The surface covered by the binder in this exercise is a patch of beta strands, with a short loop, on a DUF1488 domain-containing protein from Burkholderiaceae. The binder is an antibody Fv with a heavy and a light chain.

Target sequence, possibly one domain of the protein: MAFKQTKGNVTVEACVFPAPGHMFKGALRVTTTRQDRQIQQVTGRGCGRPMRDCAAALALAEAEARRMLGV

Starting binder: VH: QVQLKESGPGLVAPSQSLSITCTVSGFSLTSYDVNWIRQPPGKGLEWLGMISSGGITDYNSALKSRLSITKDNSKSQVFLKMNSLQTDDTARYYCARRADYDTLENGFGYWGQGTLVTVSA VL: DIQMTQTTSSLSASLGDRVTISCRASHDIGGALNWYQQKPDGTLKLLIYYADILHSGVPSRFSGSGSGTDYSLTISNLEQEDVATYFCQQFKSYPFTFGGGTKLEIK

Folding the sequences together gives this model.
């Protein structure tokens, strides 16, 4: 499993998924929890260009996730 | 307004080839990939393959030897060709647009209405 | 290939009910799962992407959940327009594969 951490009311998970040409694209899944953890908002966004190396694509996403959380 | 519309032959004899055209509007084929999915009558959905914004193709391995997907960016058309048709290739054929790679929206957000192709002698 | 299984092929429920449709992947897909609605006329719509994110314009009575290999679509306060067949689909790896579908009918 990739990086997934929570700081305050925000959880960021680093993800990777396939792209055309046997490439891989990193992405972030960002969950914001409000009002005693009763309401969650989930958003996503891509990180960088598609890459042939899956580990490299994931590493970019993990670095961005850490940056977003200040860790 | 994003739209996709499939146009195909309707009825095809066994052993012949299928050609279906997906005509798109409201977006550029240089910015999005297009996928092909089929559904035999009363059955589930089967992903056939795709062509990327850059022209890279990928196919369902079970059908790869019979499939060819091409496109013409300037005409906003994507073409599906399938050879050696048999009666079990009877299905409704759909083209669909996948979201771009900058979001988690990797689903097929926009579908054509589908075109029925019947393979019968 | 990753196989997607929807064990329930059809279910029947009453207006206002809460229904849950299950989907299982043969491999861990890390939430890389979408849900689609197919109306009786064959029209397909994306409902939920990446396990639990609601697609634009989809009523909030639809929700998704799950992780790993086990996923669910829940429809609360069932309405007549929800008569449809529901498919899950994984996007973890090519080829993308769909569950067999679950047909929902209103009593």
């Amino acid at each position: 499993m990739a990086f997934k951490q929570t700081k305050g009311n925000v959880t960021v998970e680093a993800c990777v998924f396939p792209a055309p040409g046997h490439m891989f694209k990193g992405a972030l899944r960002v969950t914001t929890t409000r009002q005693d953890r009763q309401i969650q908002q989930v958003t996503g966004r891509g990180c960088g260009r598609p890459m042939r190396d899956c580990a490299a694509a994931l590493a970019l996403a993990e670095a961005e996730a850490r940056r977003m959380l200040g860790v | 307004q994003v739209q996709l519309k499939e146009s195909g032959p309707g009825l095809v004899a066994p052993s012949q080839s299928l050609s279906i055209t997906c005509t798109v509007s409201g977006f550029s084929l240089t910015s999005y990939d297009v996928n092909w999915i089929r559904q035999p009558p009363g059955k589930g959905l089967e992903w056939l393959g795709m062509i990327s914004s850059g022209g890279i193709t990928d196919y369902n391995s079970a059908l790869k030897s019979r499939l060819s997907i091409t496109k013409d960016n300037s005409k906003s058309q994507v073409f599906l060709k399938m050879n050696s048709l048999q009666t079990d290739d009877t299905a409704r054929y759909y083209c669909a647009r996948r979201a771009d790679y900058d979001t988690l929206e990797n689903g097929f957000g926009y579908w054509g209405q589908g075109t029925l192709v019947t393979v019968s002698a | 290939d990753i196989q997607m299984t929807q064990t329930t092929s059809s279910l029947s429920a009453s207006l206002g009910d809460r229904v849950t449709i299950s989907c299982r992947a043969s491999h861990d897909i890390g939430g890389a799962l979408n849900w689609y609605q197919q109306k009786p006329d064959g029209t397909l719509k994306l409902l939920i992407y990446y396990a639990d994110i609601l697609h634009s314009g989809v009523p909030s009575r639809f929700s998704g959940s799950g992780s790993g290999t086990d996923y669910s679509l829940t429809i609360s306060n069932l309405e007549q327009e929800d008569v449809a067949t529901y498919f899950c689909q994984q996007f973890k790896s090519y080829p993308f594969t769909f569950g067999g579908g679950t047909k929902l009918e209103i009593k």

All structures here are models, and every effect on binding is predicted from them rather than measured. Numbering runs sequentially along each chain, not by an antibody scheme. Binder residues are labelled heavy or light; all others belong to the target. Each variant is compared with the parent sequence, the best design up to that point. The starting binder has no reliable placement on the target.

What does heavy T103F + light I53E do?

Result: The calculation disfavors it. The variant adds an aromatic ring to CDR-H3 and a negative charge to CDR-L2, but neither it nor the parent sequence is placed reliably, so contacts cannot explain the difference.

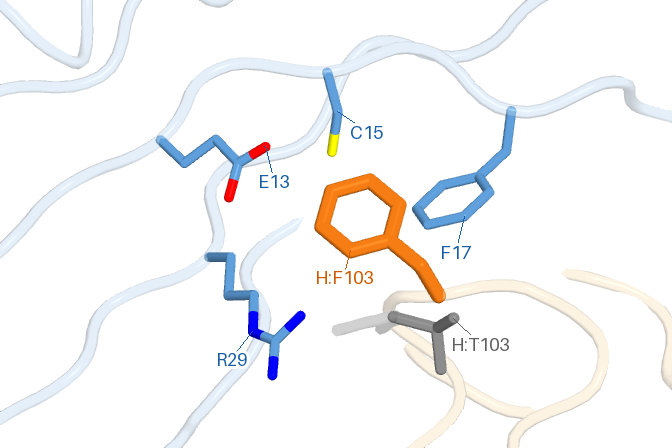
Heavy T103F near target Glu13, Cys15, Phe17 and Arg29, with the parent overlaid on the variant's pose, the old side chain gray, the new one orange and target residues blue. Dashes in these pictures mark polar contacts in a single prediction; some don't hold up in repeat predictions, and the text doesn't count them.

How does heavy D102E + heavy L104Q fare?

Result: It is predicted to be harmful. Lengthening an acid and making a leucine polar, both in CDR-H3, leaves the binding position uncertain. The starting sequence stays.

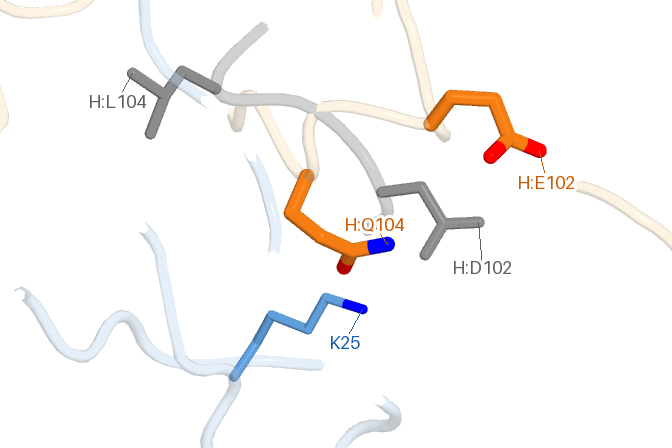
Heavy D102E + heavy L104Q near target Lys25, with the parent overlaid on the variant's pose.

What follows from heavy N106K + light Y50F?

Result: The modelled interface improves, and this becomes the parent sequence. A credible pose emerges, with heavy Lys106 in CDR-H3 against Phe17. Light Phe50 in CDR-L2 lies against Cys15, Phe17 and Arg29 and makes a backbone hydrogen bond to Arg29. Removing the tyrosine hydroxyl may suit this partly nonpolar patch, although either mutation could supply the gain.

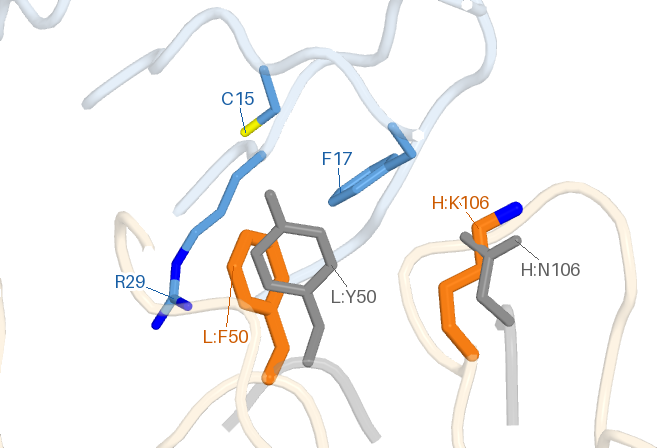
Heavy N106K + light Y50F with target Cys15, Phe17 and Arg29.

What happens with heavy I56V + light F50Y?

Result: The pair is strongly disfavored by the calculation. It trims heavy Ile56, which rests on Pro20 from CDR-H2, and restores the hydroxyl at light position 50. The model no longer settles on a pose.

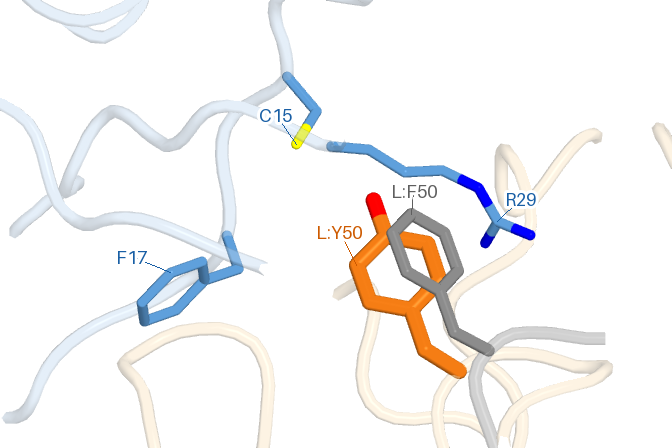
Light F50Y beside target Cys15, Phe17 and Arg29.

And light F50Y + light D52L?

Result: This is predicted to be harmful. Along with the ring change, CDR-L2 gives up light Asp52, the salt-bridge partner of Arg29. Placement becomes uncertain, and the two effects cannot be separated.

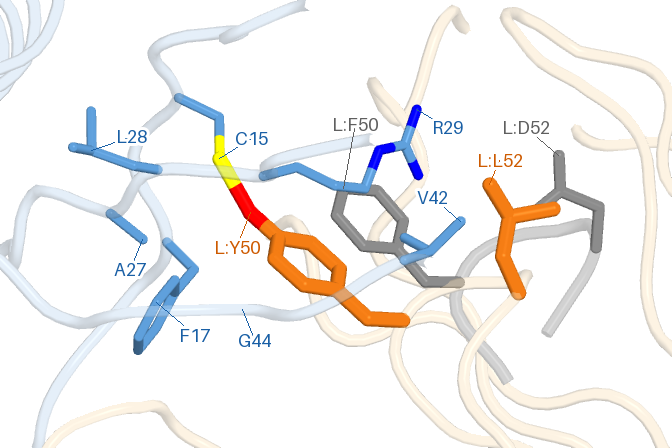
Light F50Y + light D52L among target residues including Phe17, Arg29 and Val42.

What is the effect of heavy Y101S + light F50Y?

Result: The modelled interface deteriorates. Light Tyr50 keeps its packing and backbone hydrogen bond with Arg29 but loses Cys15 and Phe17. Heavy position 101 in CDR-H3 makes no consistent contact before or after, so suspicion falls on the added hydroxyl.

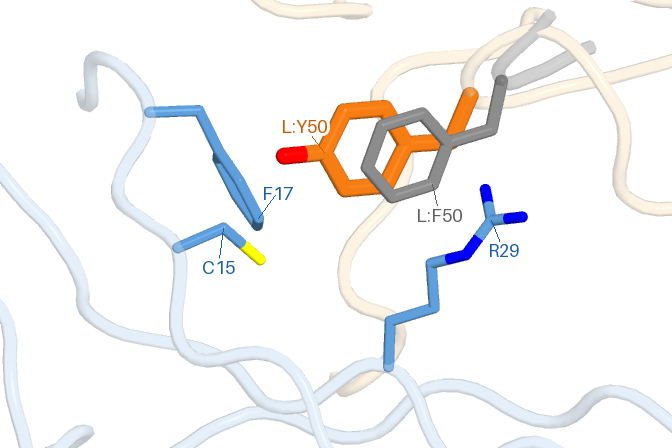
Light F50Y with target Cys15, Phe17 and Arg29.

How does light F50Y + light F91Y compare?

Result: The calculation disfavors it heavily. Both phenylalanines touch Phe17 in the parent sequence, light Phe91 from CDR-L3. With a hydroxyl on each, no dependable pose remains to show how much either matters.

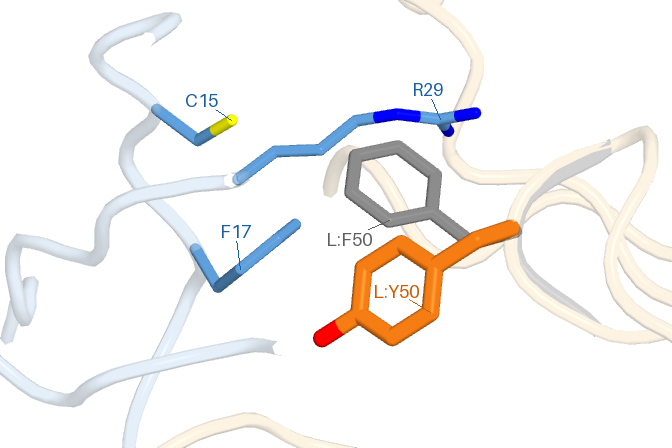
Light F50Y overlaid on the parent's pose, near target Cys15, Phe17 and Arg29.

What comes of light D52Y + light F96M?

Result: It is predicted to be very harmful. A bulky ring replaces the acid paired with Arg29, and flexible methionine replaces the CDR-L3 ring resting on Pro18. Either could account for the loss of a reliable pose.

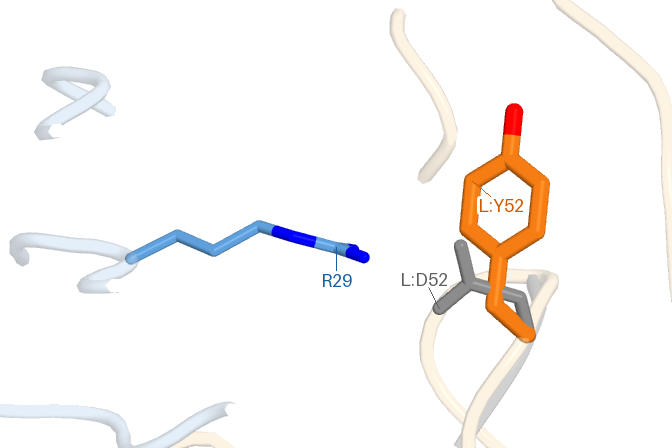
Light D52Y overlaid on the parent's pose, near target Arg29.

What about heavy D58S + light G30N?

Result: The modelled interface deteriorates sharply. In the parent sequence, heavy Asp58 in CDR-H2 hydrogen-bonds to the backbone of Gly21, while light Gly30 in CDR-L1 only grazes Glu13. Serine may be too short for that bond, or asparagine may disturb its own loop, but the variant's placement is too uncertain to tell.

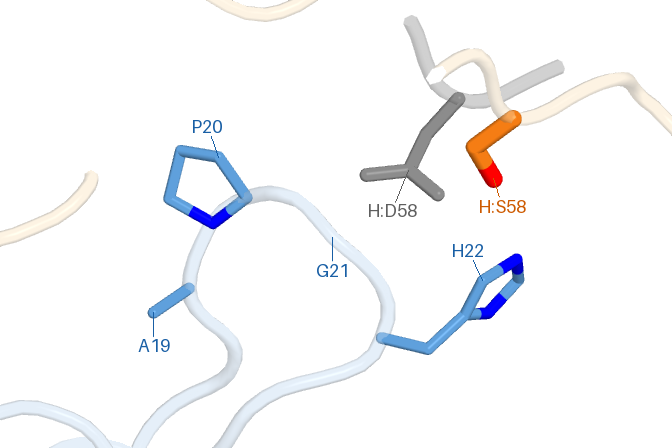
Heavy D58S beside target Ala19, Pro20, Gly21 and His22.

How does heavy Y101G + light Y94S turn out?

Result: It is strongly disfavored by the calculation. Light Tyr94 in CDR-L3 covers Pro18, which a small serine is unlikely to do. Heavy Tyr101 has no lasting contact to lose, though glycine could loosen CDR-H3. The variant finds no clear binding position.

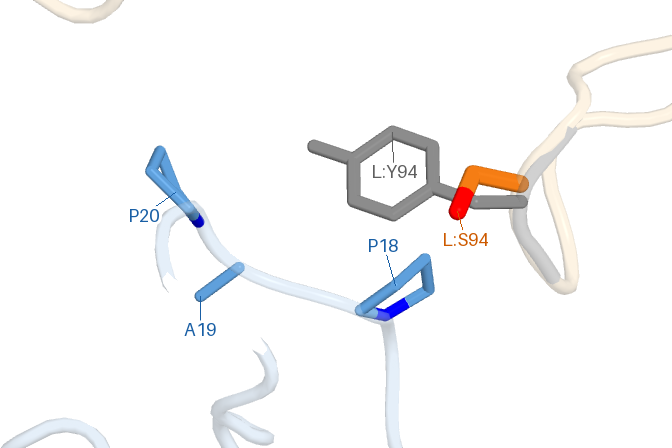
Light Y94S overlaid on the parent's pose, near target Pro18, Ala19 and Pro20.

What does heavy T103D + light D52L do?

Result: The pair is predicted to be helpful, and both mutations carry forward. Heavy Asp103 hydrogen-bonds to the backbone of Gly46, where threonine had no regular partner. Light Leu52 trades the salt bridge for packing against Arg29 and Val42, plausibly using the nonpolar stem of the arginine.

CDR-H3 contacts also shift. Heavy Asp102 gains a backbone hydrogen bond to Lys25, heavy Leu104 moves from Phe17 and Gly44 to Ala19 and Lys25, and heavy Lys106 leaves Phe17. The credit cannot be divided, but the salt bridge appears dispensable, and the earlier setback with light D52L may reflect its companion, light F50Y.

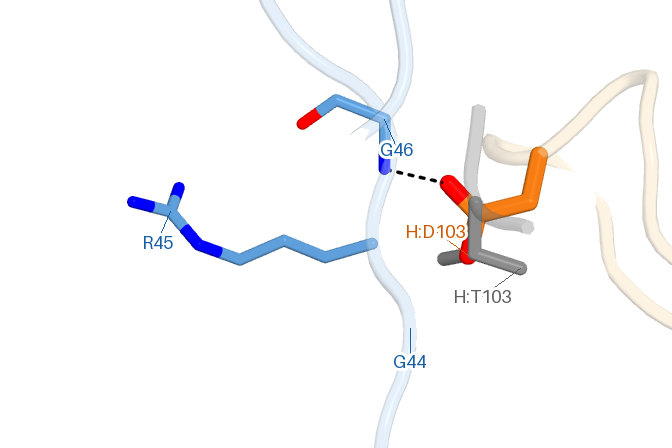
Heavy T103D near target Gly44, Arg45 and Gly46, with the parent overlaid on the variant's pose.

What happens with heavy E105V + light F50Y?

Result: The calculation disfavors this variant. Heavy Val105 in CDR-H3 keeps the glutamate's contact with Phe17 but misses Ala27. Light Tyr50 holds Phe17 and Arg29 but lets go of Cys15 and Leu28. Nearby, heavy Asp102 loses its bond to Lys25 and heavy Leu104 leaves Ala19, so contacts thin on both chains.

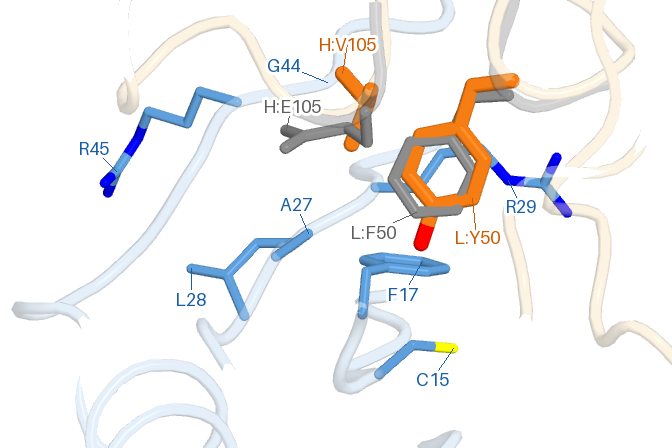
Heavy E105V + light F50Y among target residues including Cys15, Phe17, Ala27, Leu28 and Arg29.

How does heavy D102Y + light G31R fare?

Result: The modelled interface deteriorates greatly. The residue bonded to Lys25 becomes a large aromatic, and a CDR-L1 glycine that just brushes Arg29 becomes positively charged. Crowding or charge repulsion is plausible, though there is no trustworthy pose to check.

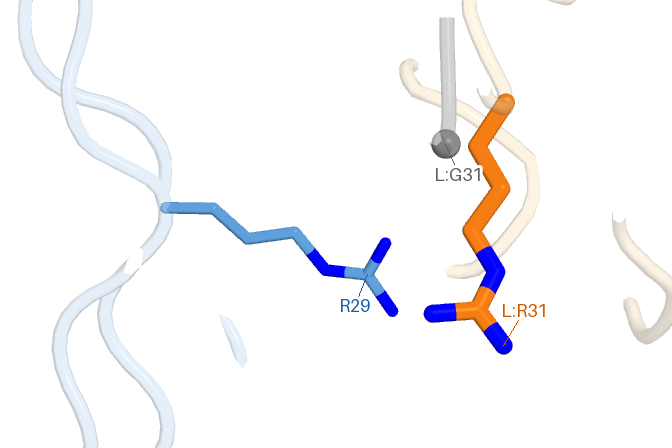
Light G31R beside target Arg29.

What is the effect of heavy D58I + light F50V?

Result: It is predicted to be very harmful. An isoleucine side chain cannot hydrogen-bond to Gly21, and valine is probably too small to span Cys15, Phe17, Leu28 and Arg29 as light Phe50 does. The binder loses its defined placement.

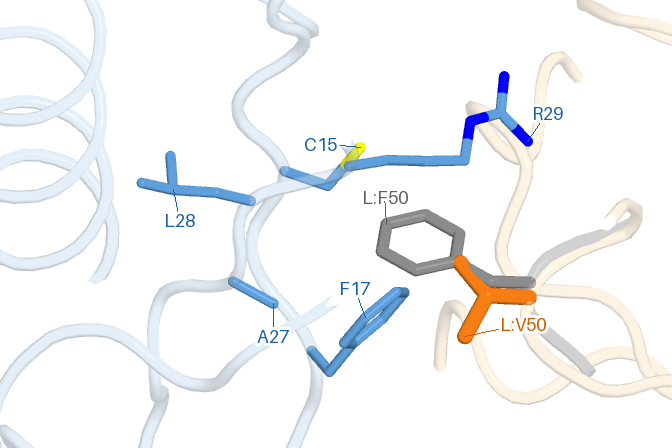
Light F50V overlaid on the parent's pose, near target Cys15, Phe17, Ala27, Leu28 and Arg29.

What follows from heavy Y101S + light F91Y?

Result: The calculation favors it, making it the new parent sequence. Light Phe91 by now only skims Phe17 and Pro18, whereas light Tyr91 packs against Phe17, and neighboring light Lys92 gains a hydrogen bond to the backbone of Val16. Heavy position 101 still has no consistent contact, though an indirect effect is possible. Each mutation was disfavored earlier alongside light F50Y, a reminder that a poor pair need not rule out both members.

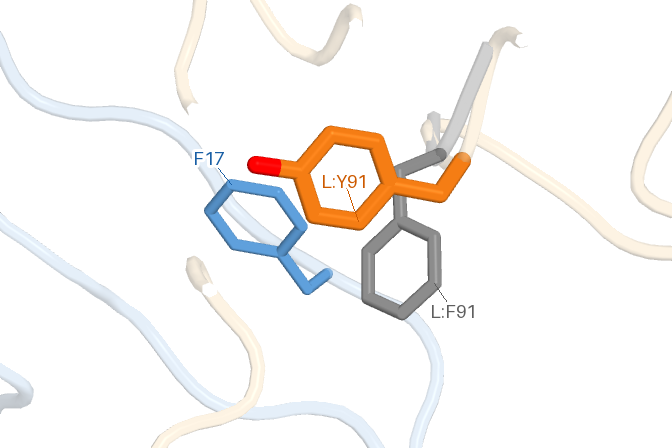
Light F91Y beside target Phe17.

What comes of heavy D58H + light A32F?

Result: The modelled interface deteriorates markedly. Heavy His58 keeps the Gly21 bond and adds Pro20. In CDR-L1, light Phe32 reaches Cys15, Val16 and Ala27 as well as the Phe17 that alanine touches. However, heavy Asp102 loses its Lys25 bond, and heavy Leu104 shifts from Ala19 and Lys25 to Gly44 and Arg45. The larger ring may displace CDR-H3, so that local gains come at a greater cost elsewhere.

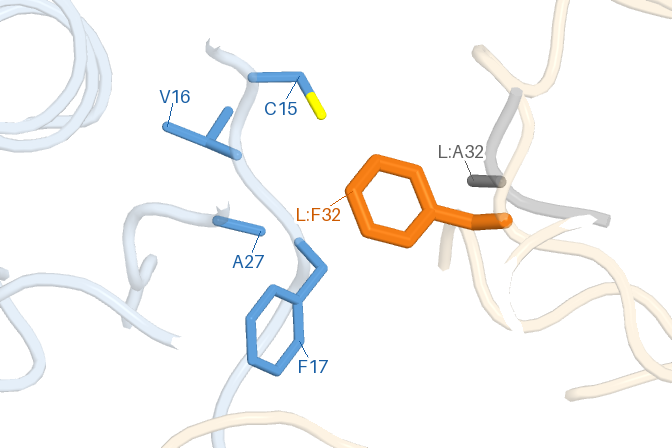
Light A32F with target Cys15, Val16, Phe17 and Ala27.

What about heavy D58L + light K92M?

Result: The calculation strongly disfavors it. Nonpolar side chains replace two residues that hydrogen-bond to the target backbone, at Gly21 and Val16 respectively. Losing those anchors may be why no reliable pose appears.

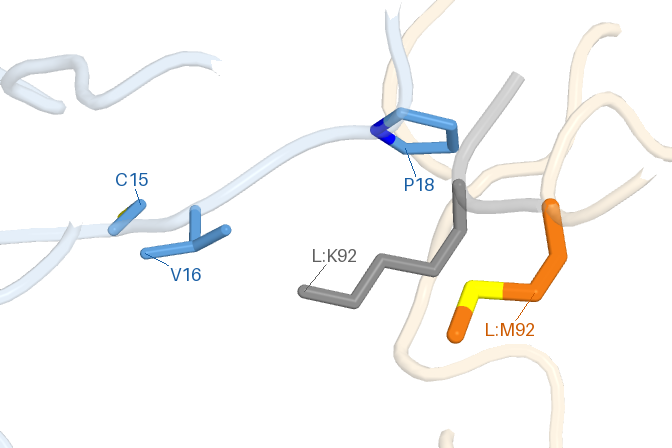
Light K92M near target Cys15, Val16 and Pro18.

How does light Y91I + light Y94L compare?

Result: It is predicted to be harmless, with no clear gain, so the parent sequence stays. Light Ile91 still meets Phe17 and light Leu94 still meets Pro18, suggesting that nonpolar bulk matters more here than a ring or hydroxyl.

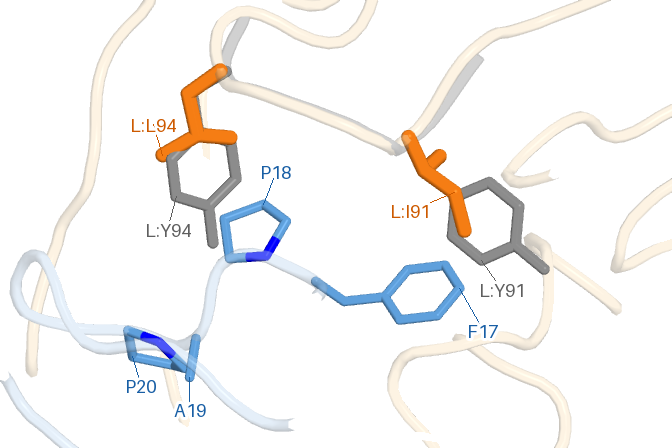
Light Y91I + light Y94L with target Phe17, Pro18, Ala19 and Pro20.

The best design overall carries heavy Y101S + T103D + N106K and light Y50F + D52L + F91Y. The calculation favors it over the start by a wide margin and models its interface with confidence.

Final binder: VH: QVQLKESGPGLVAPSQSLSITCTVSGFSLTSYDVNWIRQPPGKGLEWLGMISSGGITDYNSALKSRLSITKDNSKSQVFLKMNSLQTDDTARYYCARRADSDDLEKGFGYWGQGTLVTVSA VL: DIQMTQTTSSLSASLGDRVTISCRASHDIGGALNWYQQKPDGTLKLLIYFALILHSGVPSRFSGSGSGTDYSLTISNLEQEDVATYFCQQYKSYPFTFGGGTKLEIK

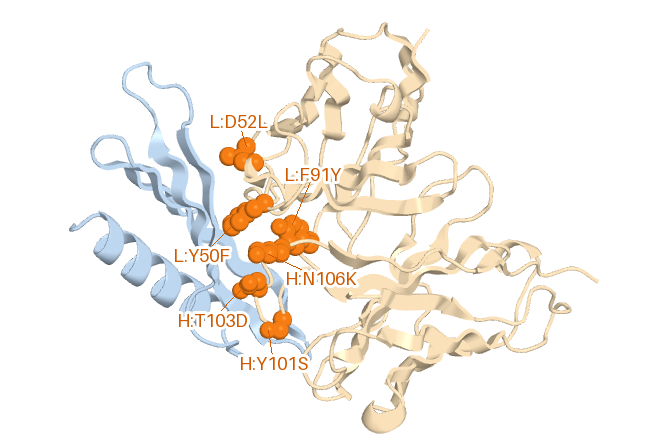
The whole final complex, with the target pale blue, the binder pale orange and side chains that differ from the start as orange spheres.

The predictions favor nonpolar cover over the target's strands, centered on Phe17. Light position 50 does best with phenylalanine, spanning Cys15, Phe17, Leu28 and Arg29. Light Leu52 and light Ile53 extend the cover to Val42, while light Ala32 provides a small contact at Phe17. Light positions 91 and 94 accept sizeable aromatic or aliphatic side chains against Phe17 and Pro18, and light Phe96 also covers Pro18. Heavy Met50, Ser52 and Ile56 gather around Pro20.

In CDR-H3, the favored arrangement sets heavy Leu104 against Ala19 and Lys25, and heavy Glu105 against Phe17, Ala27 and Arg45. Polar residues supply hydrogen bonds: heavy Asp58 to Gly21, heavy Asp102 to Lys25 and light Lys92 to Val16, all involving backbone atoms. Heavy Asp103 is retained, but its bond to Gly46 is not among the final contacts.

Because mutations come in pairs, the cautions for single positions are inferences. The predictions argue against tyrosine or valine at light 50, large side chains at light 31 and 32, a small polar one at light 94, and nonpolar replacements at heavy 58 or light 92. They also disfavor extra packing that comes at the expense of CDR-H3's contacts with Ala19 and Lys25.